The surface that this nanobody covers on 8-oxo-dGTP diphosphatase from Spirochaetaceae is built from several β-strands, an arginine-bearing loop and the acidic start of the helix that follows it.

Target: MEERLTTAGVLLRGGKVLLALRREGGSVGGLWEFPGGKVRRGEAPEEALVRELREELGLEVEVRECIYTGSFRNGQVRYTLLGFLVETEGEPRLNEMHADLRWWDVGSVREEILVPSDRPLLKALLYRSKE

Starting nanobody: QVKLEESGGGSVQAGGSLRLSCAASGHIFGGNLMGWFRQVPGKEREGVARILTRGGSTWYADSVRDRFTISQDNAKNTVYLQMNSLKLEDTAIYYCTLLMPTPTDEYGWVSVWGQGTQVTVSS

The two are predicted to dock like this:
Amino acid sequence: MEERLTTAGVLLRGGKVLLALRREGGSVGGLWEFPGGKVRRGEAPEEALVRELREELGLEVEVRECIYTGSFRNGQVRYTLLGFLVETEGEPRLNEMHADLRWWDVGSVREEILVPSDRPLLKALLYRSKE
Amino acid sequence: QVKLEESGGGSVQAGGSLRLSCAASGHIFGGNLMGWFRQVPGKEREGVARILTRGGSTWYADSVRDRFTISQDNAKNTVYLQMNSLKLEDTAIYYCTLLMPTPTDEYGWVSVWGQGTQVTVSS
């Protein structure tokens, strides 16, 4: 079984979280996700997240604490997902990587809109916001 | 071949403390994720704590947050789990884990698991 390490960024602003809509096609097309991506050899997970958010959203971010780690399978690959809080002064920009970007009220996000692999990260975020 | 050796387990009364150690040896590529899982017989393994050995970022399961602390000694390729205020529910086999990049694949990672060390908390 192949293994991969992947990242997701949780960008919070005014009680809202940024989600990105996946393009149609593939096993999870048409669902929302926390933006991020795979970690390359020789790259720290935080560096990968900075790179991915620059490429996907045009954002320069500061990576803060990791609020989630968990595993999921997609085919013959097991992923370990690291979810980080991130901060930025910039505004996200839609490009060809995603079909849409939207700020969602954190309390209104239903897990059914998210790709299954991100649902535990949403739960982790909601748990922390109750404090 | 990378190997993990756990130590520091044992029996302790509730409210007590233990410190687990995990030493990694062999050809270890940088940028790894080390940590601890635990397993109660008949249940699935659950993650306890992890540390990114580059940068030192940590994560803890909610059930152990504020009681357990993961730390590292990079000179010795060793991570530690300080377990304070132990509860009966913390009784389990604790496994050290290492997730590191492979040398031949840009996105490839490999996990290594220790043999496990028993922690038993009694009233």

Residues are numbered sequentially along each chain, not by an antibody scheme. The binder's CDR3 lies across target residues E3 to L5 and K38 to R41, while CDR2 meets the target around P45 and along C66 to T69. All structures, and all gains, losses and neutral results described here, are computed rather than measured. Each design makes one edit to the baseline, the best binder so far, and is compared with it.

The edit Y107H replaces a CDR3 tyrosine that rests against target R4, K38, V39 and R40 and hydrogen-bonds to R40. It is predicted to weaken binding, so tyrosine stays. Histidine still meets R4 and K38 but loses V39 and R40, probably because the smaller ring cannot span the patch.

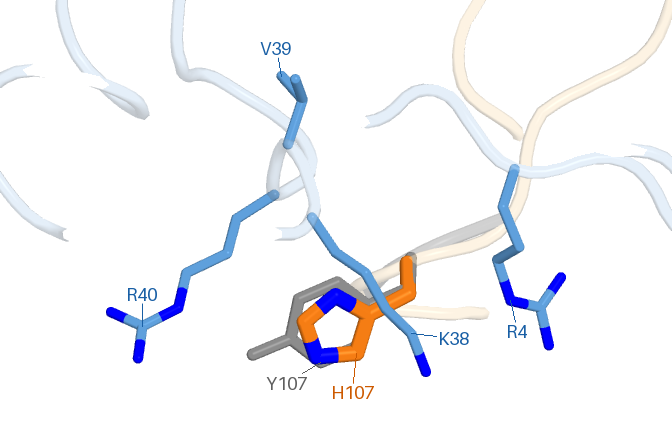
Y107H beside target R4, K38, V39 and R40, with the old side chain gray, the new one orange and target residues blue. Only one of the repeated predictions is pictured each time, with dashes for its possible hydrogen bonds; the discussion ignores those that don't recur across predictions.

Next door, G108W puts tryptophan in place of a glycine that only grazes target E3 and R4. This design is a poorer predicted binder. The indole reaches target E2, E3, R4 and V77, but binder D105 and Y107 lose a salt bridge and a backbone hydrogen bond, respectively, to R4. The added bulk seems to displace more valuable interactions.

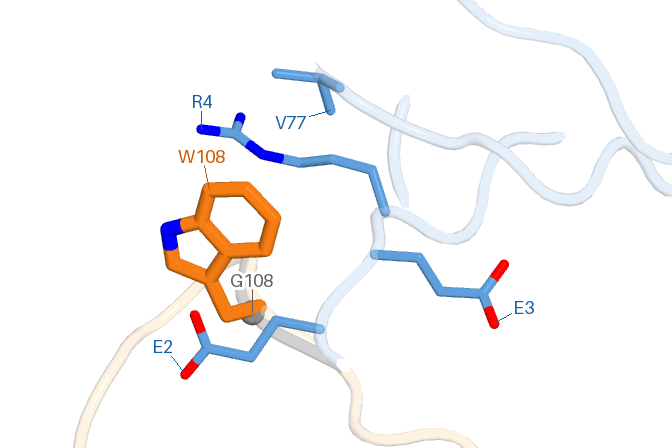
G108W with target E2, E3, R4 and V77.

In CDR2, R54I replaces an arginine that forms a salt bridge with target E47, hydrogen-bonds to the G42 backbone and leans on A44. By the model, the result is less likely to bind. Isoleucine makes no lasting contact, which suggests that it is too short to substitute for any of these interactions.

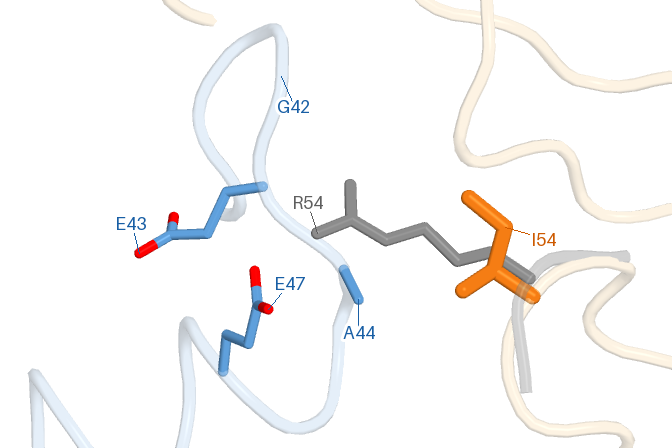
R54I with target G42, E43, A44 and E47.

F29L changes a CDR1 phenylalanine that has no persistent contact with the target. The edit is predicted to strengthen binding and enters the baseline. Leucine has no such contact either, so the interface does not explain the gain.

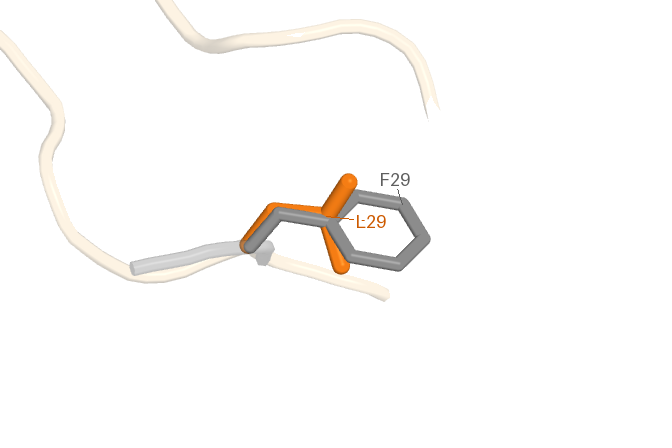
F29L, with no target residue near enough to draw.

On this baseline, Y107Q revisits the tyrosine lying across target R4 and K38 to R40. Predicted binding weakens. Like histidine, glutamine keeps only R4 and K38, and here binder E106 also loses its salt bridge to R40. Both results point to a need for tyrosine's reach.

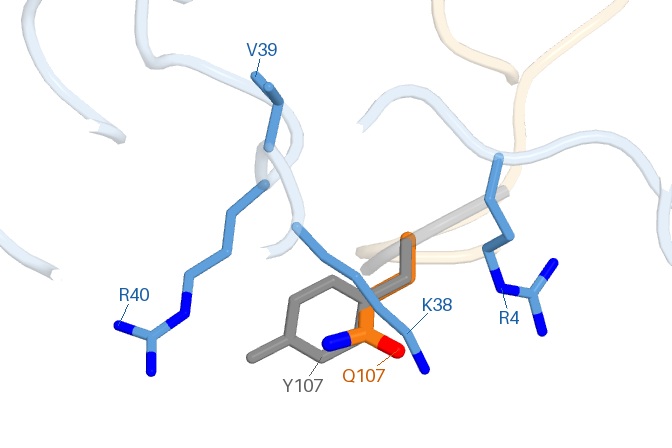
Y107Q with target R4, K38, V39 and R40.

R54Y gives an aromatic ring to the position where arginine engages target G42, A44 and E47. Predicted binding is about the same, and arginine is retained. Tyrosine keeps only the A44 contact, while binder S57 gains a hydrogen bond to target E46. Unlike isoleucine, it still reaches the target, so the salt bridge appears dispensable when other contacts compensate.

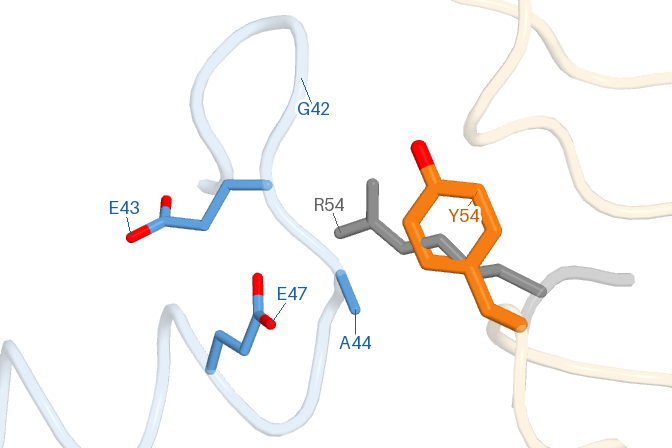
R54Y with target G42, E43, A44 and E47.

S111Y enlarges a CDR3 serine that hydrogen-bonds to target E3 through both backbone and side chain. The design is about as likely to bind, by the model, and the baseline stands. Tyrosine lies against E3 and hydrogen-bonds to target T80 instead. With other contacts shifting too, gains and losses seem to cancel.

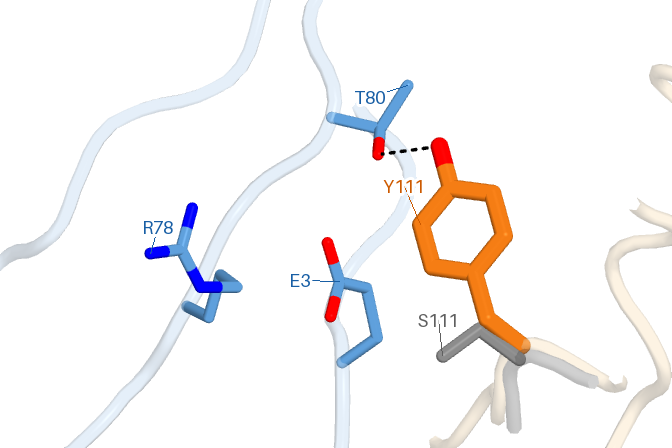
S111Y with target E3, R78 and T80.

T104Q alters a CDR3 threonine that just brushes target R41. It gives a poorer predicted binder. Glutamine touches R41 just as lightly, and the contacts offer no clear cause.

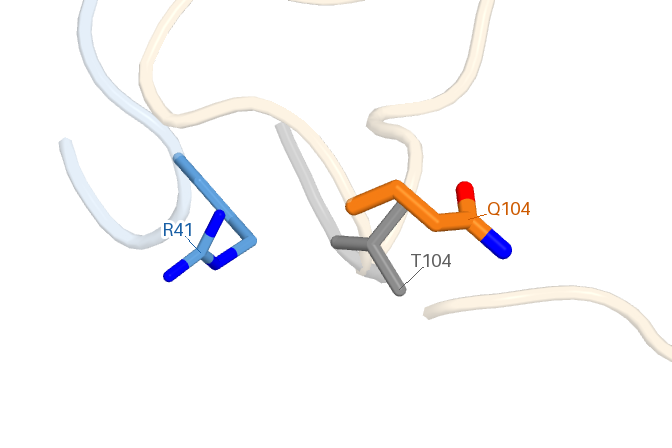
T104Q with target R41.

T102S removes a methyl group from another CDR3 threonine at the fringe of target R41. This edit is predicted to weaken binding greatly. Serine remains marginal to the interface, although binder S111 loses its backbone hydrogen bond to target E3. The branched threonine may support the loop's shape, but direct contacts do not account for so large an effect.

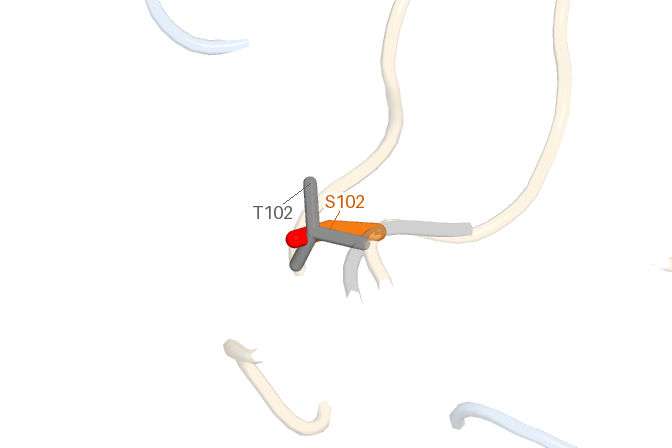
T102S, with no target residue close enough to be shown.

S57D places a carboxylate at a CDR2 serine in slight contact with target E46, C66 and F84. The model makes this design far less likely to bind. It cannot place the nanobody with confidence, so the new contacts are unknown; repulsion from E46 is one plausible cause.

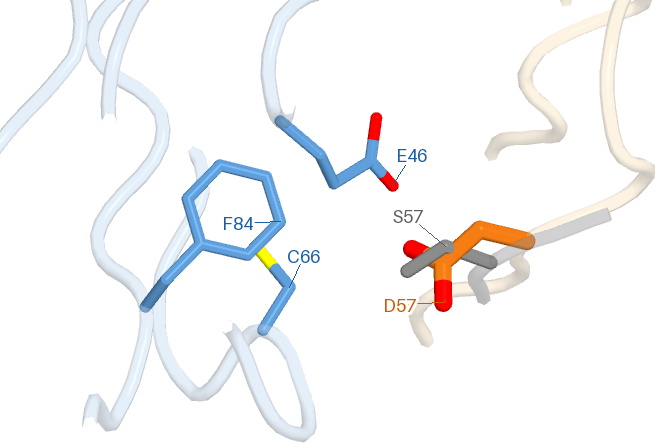
S57D with target E46, C66 and F84.

R50Y exchanges a CDR2 arginine that sits against target T69. The result is a much poorer predicted binder. Tyrosine still meets T69, and the only loss is between binder R54 and target A44, which leaves the size of the drop unexplained.

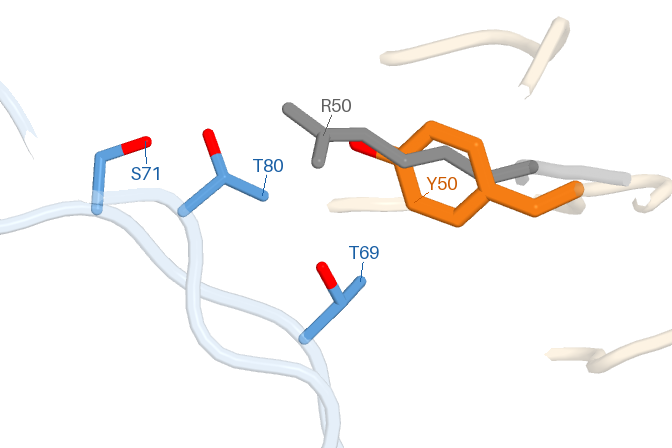
R50Y with target T69, S71 and T80.

W59N replaces the CDR2 tryptophan that covers target C66, I67, Y68 and T69. Binding is predicted to weaken sharply. Asparagine hydrogen-bonds to the backbone of I67 and T69, but its packing shrinks to Y68 and T69. New polar bonds apparently cannot replace the broad surface that an indole buries.

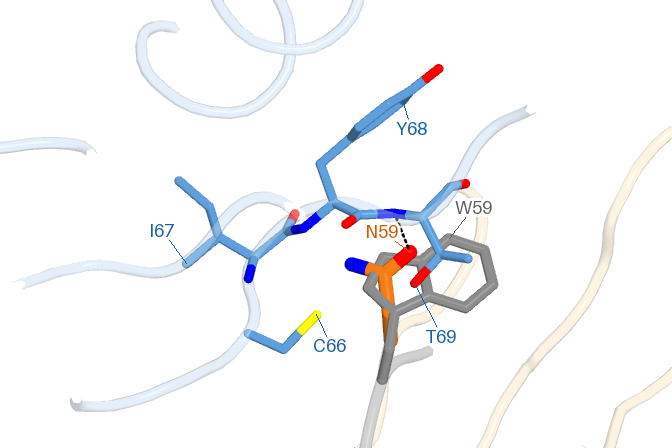
W59N with target C66, I67, Y68 and T69.

In CDR1, L33D changes a leucine lying loosely beside target L5, T80 and L82. This design is much less likely to bind, by the model. No reliable arrangement of the complex emerges, but burying a charge beside two target leucines would probably be costly.

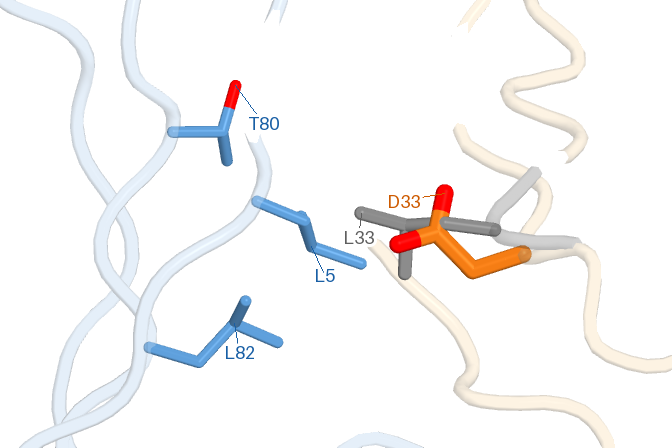
L33D with target L5, T80 and L82.

G31S adds a small side chain to a CDR1 glycine that does not consistently touch the target. The design is a better predicted binder, and G31S joins F29L in the baseline. Serine settles against target A44, which binder R54 now releases. The new contact may help, as may a less flexible loop.

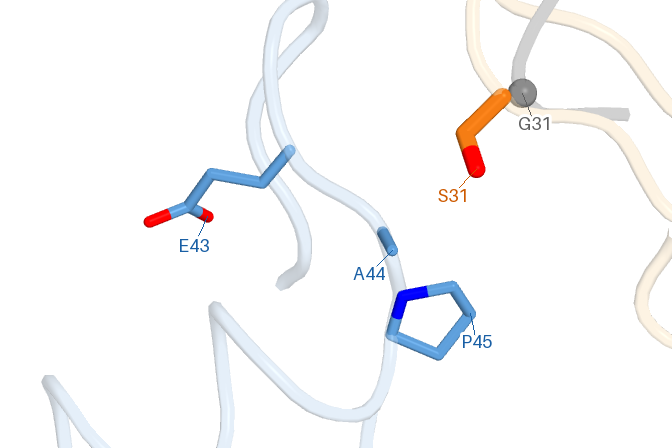
G31S with target E43, A44 and P45.

L52T shortens a CDR2 leucine that, in this baseline, touches target P45, L82 and F84. The edit is predicted to strengthen binding greatly and is carried forward. Threonine gives up L82 and F84, keeps P45, and both contacts and hydrogen-bonds to E46; binder R54 also returns to target A44. A small hydroxyl-bearing residue seems to suit the acidic start of this helix.

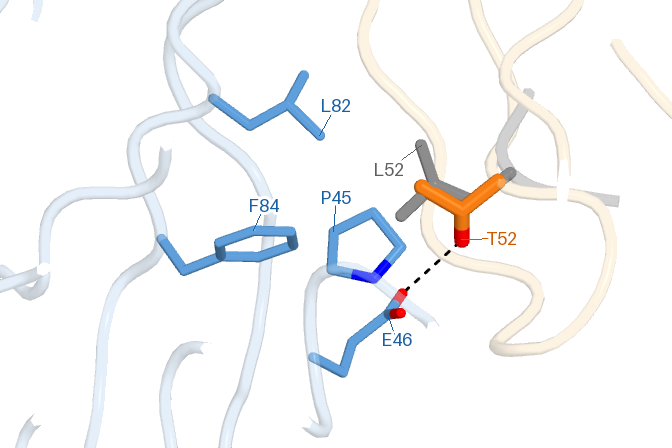
L52T with target P45, E46, L82 and F84.

G55F installs a ring at a CDR2 glycine that skims target E46. Predicted binding hardly changes, so glycine stays. Phenylalanine covers target A44, E46 and E47, but binder T52 leaves target P45, and binder R54 loses its hydrogen bond to target G42. The trade appears to be even.

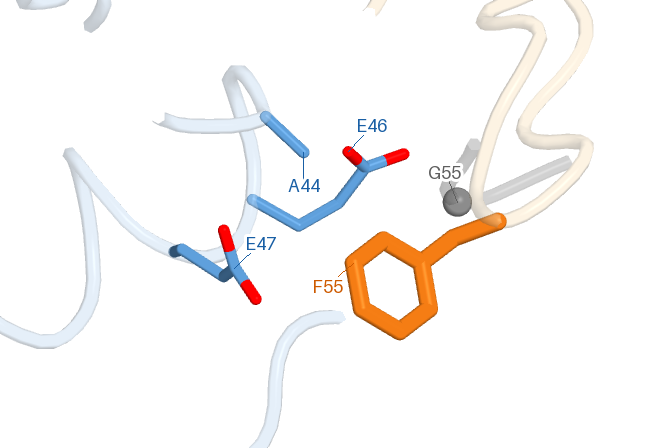
G55F with target A44, E46 and E47.

The best design carries F29L, G31S and L52T, and is a far better predicted binder than the starting nanobody.

Final nanobody: QVKLEESGGGSVQAGGSLRLSCAASGHILGSNLMGWFRQVPGKEREGVARITTRGGSTWYADSVRDRFTISQDNAKNTVYLQMNSLKLEDTAIYYCTLLMPTPTDEYGWVSVWGQGTQVTVSS

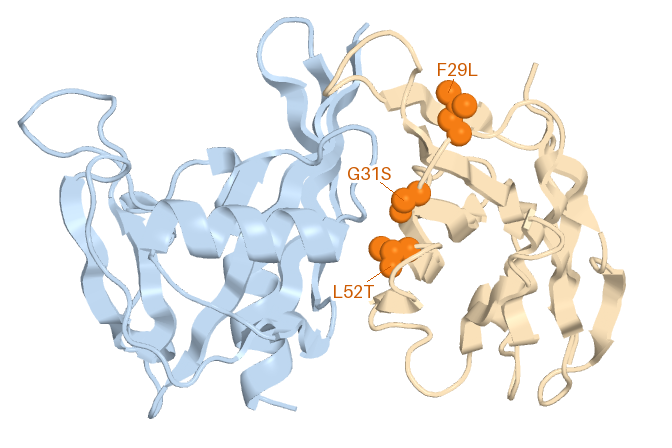
The final complex, with the target pale blue, the binder pale orange and the changed side chains as orange spheres.

Against this target, the predictions favor large aromatic side chains at two binder positions: W59 over target C66 to T69, and Y107 across target R4 and K38 to R40. Binder W109 also makes broad contact, and the acidic D105 and E106 pair with target R4 and R40, although no edit tests these three. Near target A44 to E46, the preference is for small hydroxyl-bearing binder residues, namely S31, T52 and S57, with a side chain at position 54 long enough to reach the surface. Binder L29, R50, T102 and T104 are also preferred to the alternatives tried, for reasons the contacts leave open.

The predictions disfavor aspartate facing target E46 or the nonpolar L5 and L82, smaller residues at binder positions 59 and 107, and bulk at position 108. They give little reward for added contact that comes at the expense of existing hydrogen bonds and salt bridges.